# Replacements in a minibinder for a LuxR-family regulator

The target is the LuxR C-terminal-related transcriptional regulator from Klebsiella variicola.

Target sequence: MKAVSFFTKDDLFSESIVNFLKANEIHAVQYNIEKASVGSFETNEELIVVNLCSRFKYSLFAILSLNSMASKIKKRVIFICTSEIQSFYYEVVDVNDFYFLLVDKKYTHPEVKDLFYGHNIKRKANKRLTKRECLIFMMVIYGASITNVSKSMGVDYKTISTHVRNSCYKLNENNIRCIHKKLHFY

Starting binder: MDDDDEDDEGMSPEQKAFLRLMRYAKKPIDAKEEGKKYKFTPEEEKDIDKLLKQLNISKYDFLYFIKN

The predicted pose of the binder on its target:
């Protein structure tokens, strides 16, 4: 039985994930994602699973910290999210060495084994946002108006509006409020 | 405080706190791009600590994000 470090909020959804993993012969050692730090991934387990479905605002900040460590971590990292969140995540972070367990996809037992233990699939990384761009994006997705973000960050609002439009297009959404709902901010 | 009034379209206290925290994060990030260092004042540090506690965000992760 393979063990994984499972970074999650302690709720009923996390318990369902633990049971799903157990049914696939994977033992989850739970860690509180809200207390996660860059040193948290130096656990005894060789695999890391991060639940992005809990509360994205806390998960996104933890993931940005994790992404800053990504080149230093030699462990396989698997994010639990929807396909829409996966697409959004590609926009804000470099996920070249990360994998996804999609809650809106049905998996066979061999597919789960391949996800956790399979050979690496070479993927092209999306462009990574700068820290300034990441701040703008986080402020916008947390519900700030483009005007407020422009004032707060000193960035031309047309530039912010273009970035928002590109993100909405990539996530197949018409506006930022729809993205906010998909990321479980309210 | 006028900004909060104009942007209060269903934003929760947690969303407002997060935006305020990100405005603090901007200061050292902007300074670093200009080749400068920014040190938070004691009053800024008190407010940041309050926001981090409200948002349940690790101070270590916040400072690491700014630095790296």
């Amino acid at each position: 039985m393979k063990a994984v470090s499972f970074f999650t909020k302690d709720d009923l959804f996390s318990e369902s994930i633990v049971n799903f993993l157990k049914a696939n012969e994977i033992h989850a050692v739970q860690y509180n994602i809200e207390k996660a730090s860059v040193g948290s991934f130096e656990t005894n387990e060789e695999l890391i699973v991060v639940n992005l479905c809990s509360r994205f605002k806390y998960s996104l900040f933890a993931i940005l910290s994790l992404n800053s460590m990504a080149s230093k971590i030699k462990k396989r990292v698997i994010f639990i999210c929807t396909s829409e969140i996966q697409s959004f995540y590609y926009e804000v972070v470099d996920v070249n060495d990360f994998y996804f367990l999609l809650v809106d996809k049905k998996y066979t037992h061999p597919e789960v084994k391949d996800l956790f233990y399979g050979h690496n699939i070479k993927r092209k990384a999306n462009k990574r946002l700068t820290k300034r761009e990441c701040l703008i994006f986080m402020m916008v997705i947390y519900g700030a108006s483009i005007t407020n973000v422009s004032k707060s960050m000193g960035v031309d609002y047309k530039t912010i509006s273009t970035h928002v439009r590109n993100s909405c297009y990539k996530l197949n959404e018409n506006n930022i409020r729809c993205i906010h709902k998909k990321l479980h901010f309210y | 405080m006028d900004d909060d009034d104009e942007d209060d379209e269903g934003m929760s206290p947690e969303q407002k706190a997060f935006l305020r925290l990100m405005r603090y994060a901007k200061k050292p990030i902007d300074a670093k791009e200009e080749g400068k260092k920014y040190k938070f004042t004691p009053e800024e540090e008190k407010d940041i600590d309050k926001l981090l506690k409200q948002l349940n965000i690790s101070k270590y992760d916040f400072l690491y994000f700014i630095k790296n």

Every structure and binding outcome here is computed rather than measured.

## D7A, S12N, D61Y and Y64L

Binder D7 grazes target S145, and S12 has no steady partner. In the binder's third helix, D61 lies against target F61, and Y64 against V38, S68 and M69. What does replacing them do?

Result: Predicted affinity rises sharply, and this variant becomes the best design so far. Binder Y61 packs against target A36, F61, A62, S65 and L66, with hydrogen bonds to I33 and S65. Binder L64 meets target S65, S68 and M69. The backbone of A7 hydrogen-bonds to target N148, while N12 stays free. Tyrosine probably suits its largely nonpolar patch better than aspartate, though no replacement is tested alone.

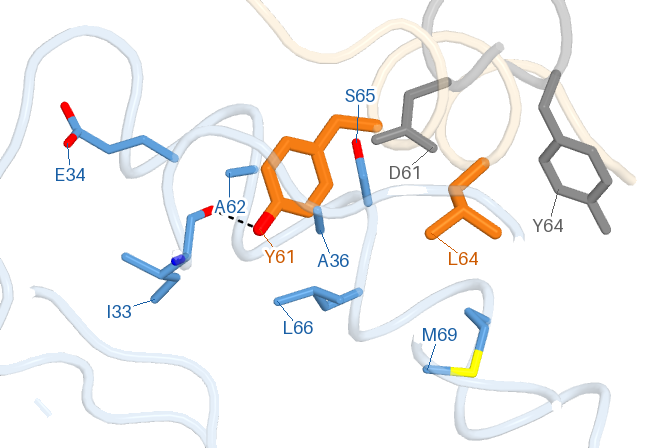
D61Y and Y64L near target I33, A36, A62, S65, L66 and M69, with old side chains gray, new ones orange and target residues blue. These views use one predicted model apiece and draw its polar contacts as dashes; a bond that most other predictions lack is treated as absent in the text.

## A25L, L55I, N56V and Y60K

Binder A25 and N56 brush target L135 and K35, respectively. Binder L55 rests on target Y58, and Y60 covers A36, S37, V38 and F41. How does this variant fare?

Result: It is predicted to bind far more weakly, with no reliable placement on the target. Lysine may be a poor substitute for the broad ring of Y60.

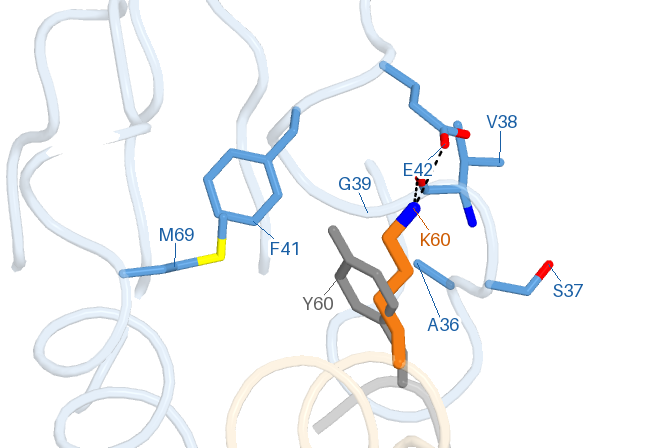
Y60K beside target A36, S37, V38 and F41.

## E6D, M22R and I29L

Binder E6 skims target K151. In the first helix, M22 sits against target F61, L135 and M139, and I29 against K131. What happens to predicted affinity?

Result: It falls steeply, and the binding geometry is uncertain. A likely cause is arginine's charge among oily side chains.

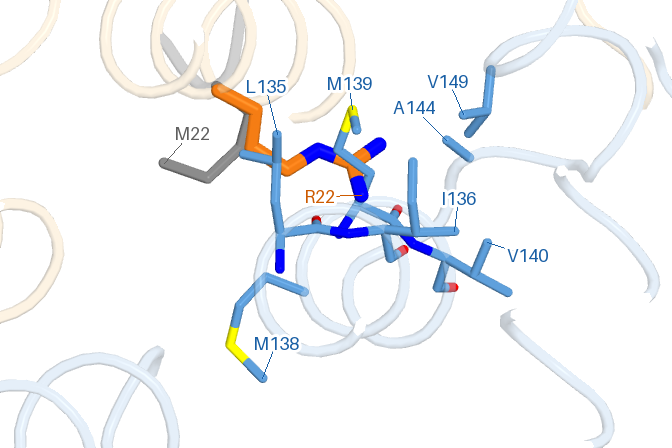
M22R overlaid on the earlier pose, near target L135, M138 and M139.

## E6D, D8L and L19M

Binder E6 lightly touches target K151, D8 has no steady partner, and L19 in the first helix contacts target M139 and S152. What do these replacements bring?

Result: They are predicted to boost binding, and all are carried forward in the new best design so far. Binder M19 reaches target M139, A144 and N148, L8 grazes N148 and S152, and D6 still skims K151. Flexible methionine may fit this surface better, although the credit cannot be divided.

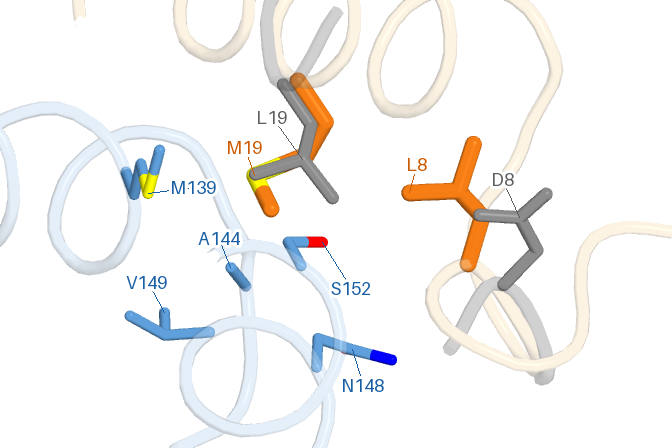
L19M and D8L near target M139, A144, N148 and S152.

## A7G, E14Q, K26A and F65R

Binder A7 contacts target N148 and K151, E14 forms a salt bridge with K57 and a hydrogen bond with Y58, and K26 lies on L135 and M153, near the like-charged R132. Binder F65 nestles among target F61, C134, L135 and M138. Does binding change?

Result: The set is computed to be strongly unfavorable, leaving no dependable pose. Losing the salt bridge and putting charge into a nonpolar pocket could both contribute.

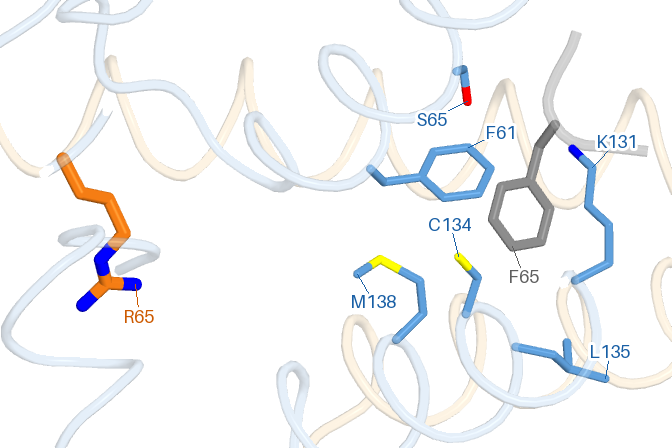
F65R overlaid on the earlier pose, among target F61, C134, L135 and M138.

## L8S, Q15E and M22P

Binder L8 brushes target N148 and S152, Q15 brushes Y142 and G143, and M22 packs against F61, L135 and M139. What follows from replacing them?

Result: Predicted affinity drops greatly, and no convincing complex emerges. Proline lacks a backbone NH and may disrupt the first helix, besides giving up methionine's packing.

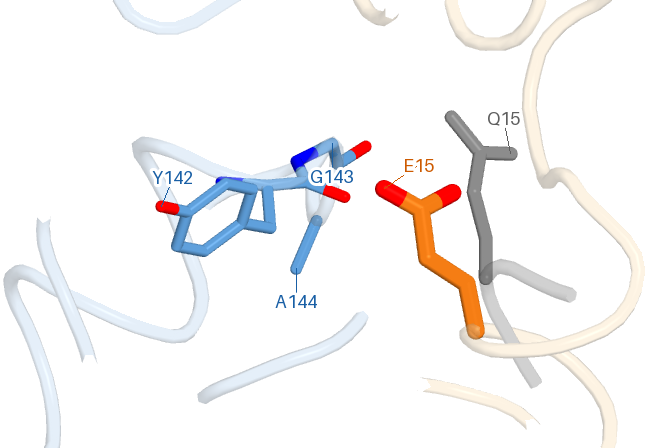
Q15E overlaid on the earlier pose, near target Y142, G143 and A144.

## E9M, R23K and F65K

The backbone of binder E9 hydrogen-bonds to target N148, R23 hydrogen-bonds to S152, and F65 occupies the pocket by L135 and M138. Tighter or weaker?

Result: The variant is predicted to bind much more weakly, and its position is unresolved. Like arginine, lysine at 65 would probably bury a charge.

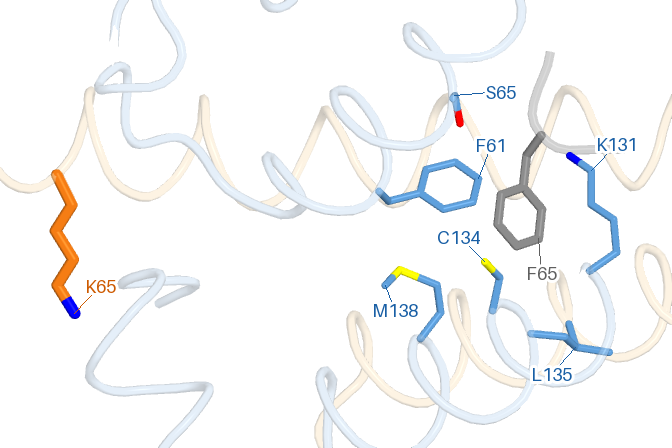
F65K overlaid on the earlier pose, among target F61, C134, L135 and M138.

## A7Y, M19T, R23S and Y60Q

Binder A7, M19 and R23 contact the target stretch from M139 to S152, while Y60 covers target A36, S37 and V38. How do the new side chains compare?

Result: They are predicted to diminish binding greatly. Binder Y7 moves to target R177 and H180, T19 and S23 make only glancing contact, and Q60 keeps just S37. The smaller side chains at 19, 23 and 60 seem to leave the surface poorly covered.

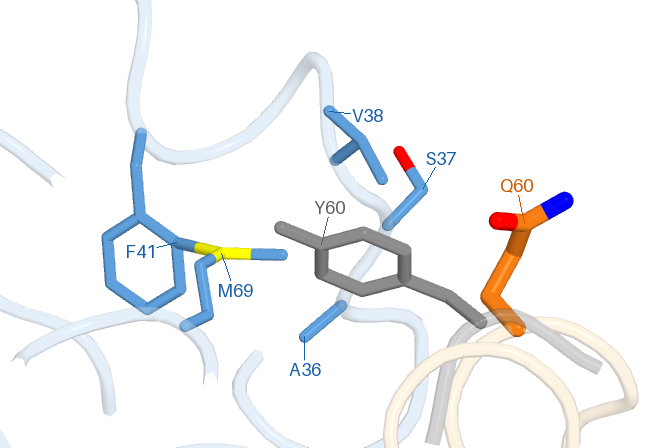
Y60Q beside target A36, S37 and V38.

## F18Y, I29Q, F62H and F65H

Binder F18 packs against target Y58, M138 and Y142, and I29 against K131 and L135. Binder F62 grazes target F61, and F65 fills the neighboring pocket. What does added polarity do?

Result: Predicted affinity falls far, with no trustworthy pose. The new polar groups may shed water without finding hydrogen-bond partners.

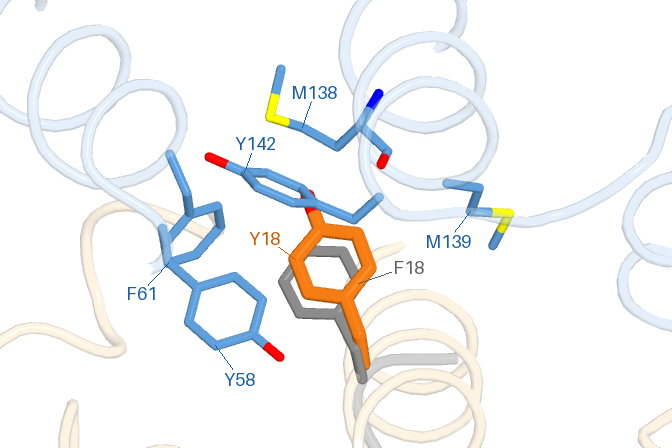
F18Y overlaid on the earlier pose, near target Y58, M138 and Y142.

## A7P, M19K, E33W and Y61E

Binder A7 and M19 both contact target N148, E33 skims R132, and Y61 spans the patch around target A36, F61 and L66. Where does this variant land?

Result: It is computed to be highly unfavorable, and its contacts cannot be assigned. Charges at 19 and 61 probably clash with their mostly nonpolar surroundings.

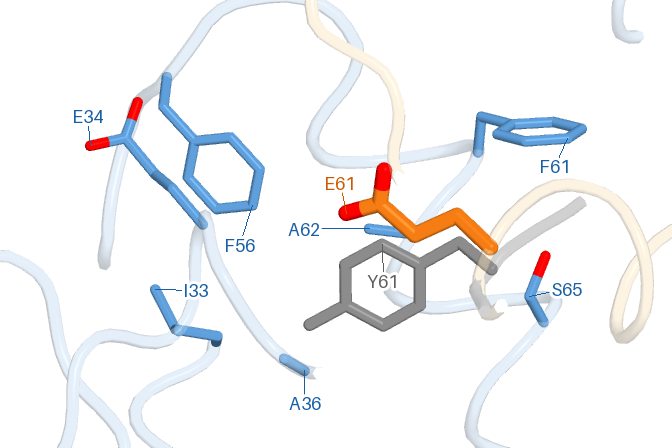
Y61E overlaid on the earlier pose, near target I33, A36, F61 and A62.

## M22I, N56Q and I57E

Binder M22 contacts target F61, L135 and M139. In the loop before the third helix, N56 has no steady partner and I57 rests on target Y58 and F61. What is the effect?

Result: The variant is predicted to bind far more weakly, in a shifted pose. Binder Q56 gains hydrogen bonds to the backbone of target I33, E34 and A36. However, I22 misses target F61, E57 loses steady contact, and E14 loses its salt bridge. The new bonds apparently cannot repay these losses.

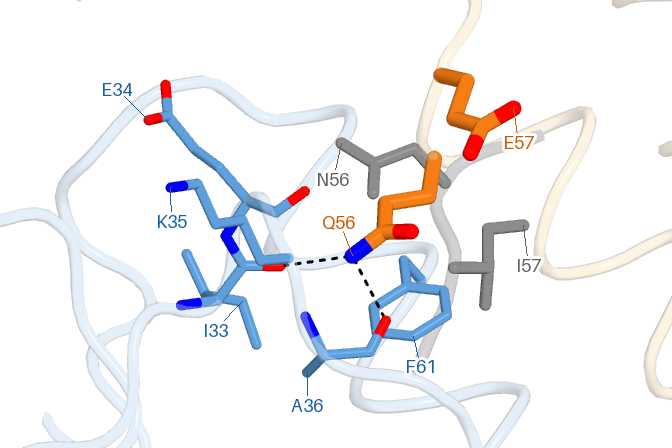
N56Q and I57E near target I33, E34, A36 and F61, with the old binder overlaid on the new pose.

## M11E, Q15D and E33R

Binder M11 lies on target A144 and N148, while Q15 grazes Y142 and G143, and E33 grazes R132. How do these charge changes play out?

Result: Predicted affinity declines sharply, and no firm pose is found. Glutamate may forfeit methionine's packing, and binder R33 could repel target R132.

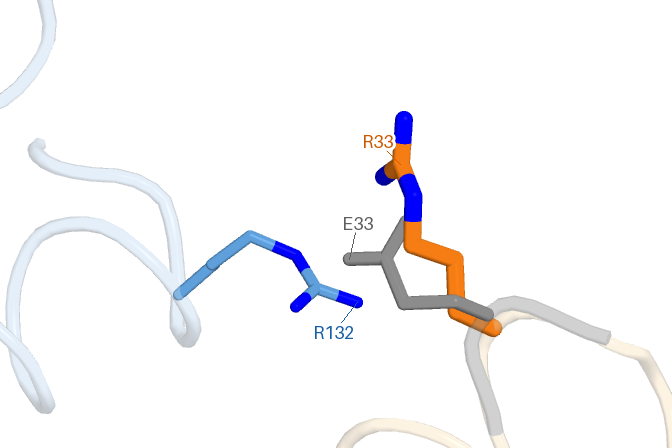
E33R overlaid on the earlier pose, beside target R132.

## Q15N, N56D and F65W

Binder Q15 brushes target Y142 and G143, N56 is free, and F65 sits among target F61, C134, L135 and M138. What do these replacements yield?

Result: They are predicted to diminish binding severely, leaving the arrangement in doubt. Tryptophan may be too bulky for the pocket.

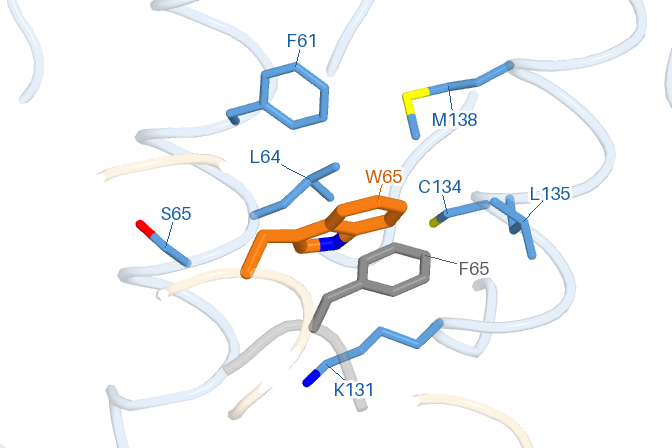
F65W among target F61, C134, L135 and M138.

## A7L, E9Y and D30S

Binder A7 and E9 hydrogen-bond through their backbones to target N148, and D30 forms a salt bridge with R132. Which way does predicted affinity move?

Result: It falls substantially. Neither L7 nor Y9 keeps steady contact, and S30 only grazes target R132. Losing both the loop's hold and the charge pair is a plausible explanation.

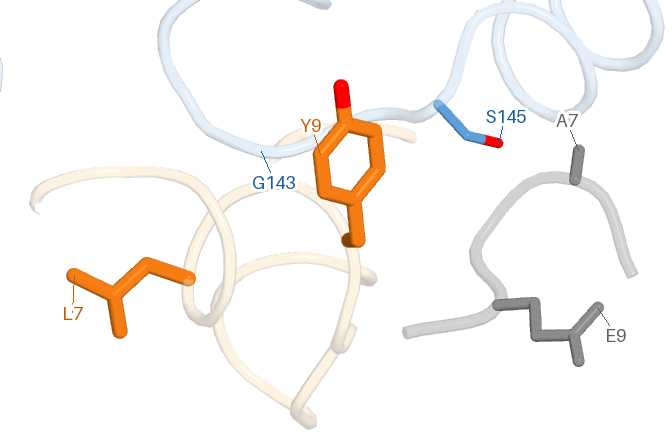
A7L and E9Y near target G143 and S145, with the old binder overlaid on the new pose.

## M22F, I57M and F62M

Binder M22, I57 and F62 all touch target F61, the last only lightly. What comes of exchanging them for other nonpolar residues?

Result: The exchange is computed to be very unfavorable. Binder F22 packs against target L135, M138, M139 and Y142, but none of the new residues holds target F61, and binder F18 loses M138. Shape probably matters here as well as oiliness.

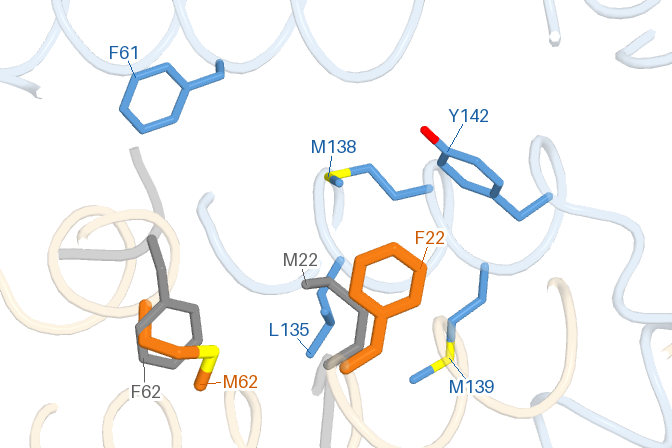
M22F and F62M near target F61, L135, M138, M139 and Y142.

## E14R, F18M, L55A and F65Y

Binder E14, F18 and L55 all contact target Y58, E14 also pairs with K57, and F65 sits by L135 and M138. How does the variant compare?

Result: It is predicted to bind much more weakly, without a credible pose. Binder R14 could repel target K57, and tyrosine's hydroxyl may not suit the nonpolar pocket.

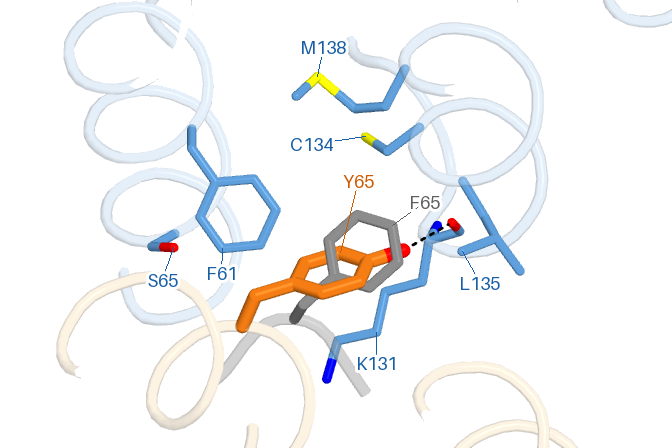
F65Y among target F61, C134, L135 and M138.

## A7L, F18Q, K26R and L64M

Binder A7 contacts target N148 and K151, F18 contacts Y58, M138 and Y142, and K26 contacts L135 and M153. Binder L64 lies against target S65 and M69. What is the outcome?

Result: Predicted affinity plunges, and the binder's placement is unclear. Losing the ring at 18 may be responsible, though the other replacements could contribute.

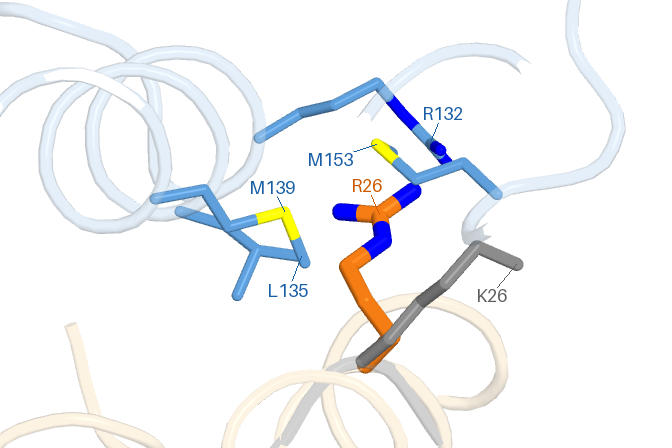
K26R overlaid on the earlier pose, near target R132, L135 and M153.

## What the target wants from a binder

The best design overall carries E6D, D7A, D8L, S12N, L19M, D61Y and Y64L. It is predicted to bind far more tightly than the start, with a confidently modelled interface.

Final binder: MDDDDDALEGMNPEQKAFMRLMRYAKKPIDAKEEGKKYKFTPEEEKDIDKLLKQLNISKYYFLLFIKN

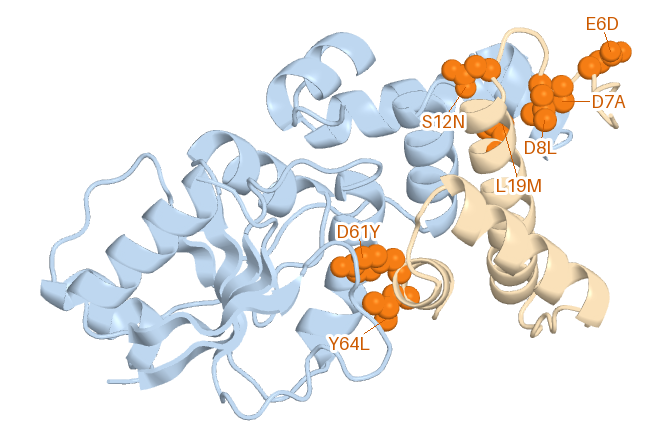
The final complex, with the target pale blue, the binder pale orange and side chains that differ from the start as orange spheres.

The predictions favor well-fitted nonpolar side chains at the center: binder F18, M19, M22, I57 and F65 against target Y58, F61, L135, M138, M139 and Y142. Alongside them, binder Y60, Y61 and L64 cover the surface around target A36, V38, S65 and M69.

At the edges, they favor acidic residues at binder 14 and 30 facing target K57 and R132, arginine at 23 bonding to S152, and alanine at 7 in the loop that holds N148.

The predictions argue against burying charge, putting proline in the first helix, breaking the salt bridges or reshaping the core. Every variant replacing binder M22 or F65 is predicted to bind far more weakly, even with another nonpolar or aromatic residue. Because replacements always come in groups, each single-position preference remains an inference.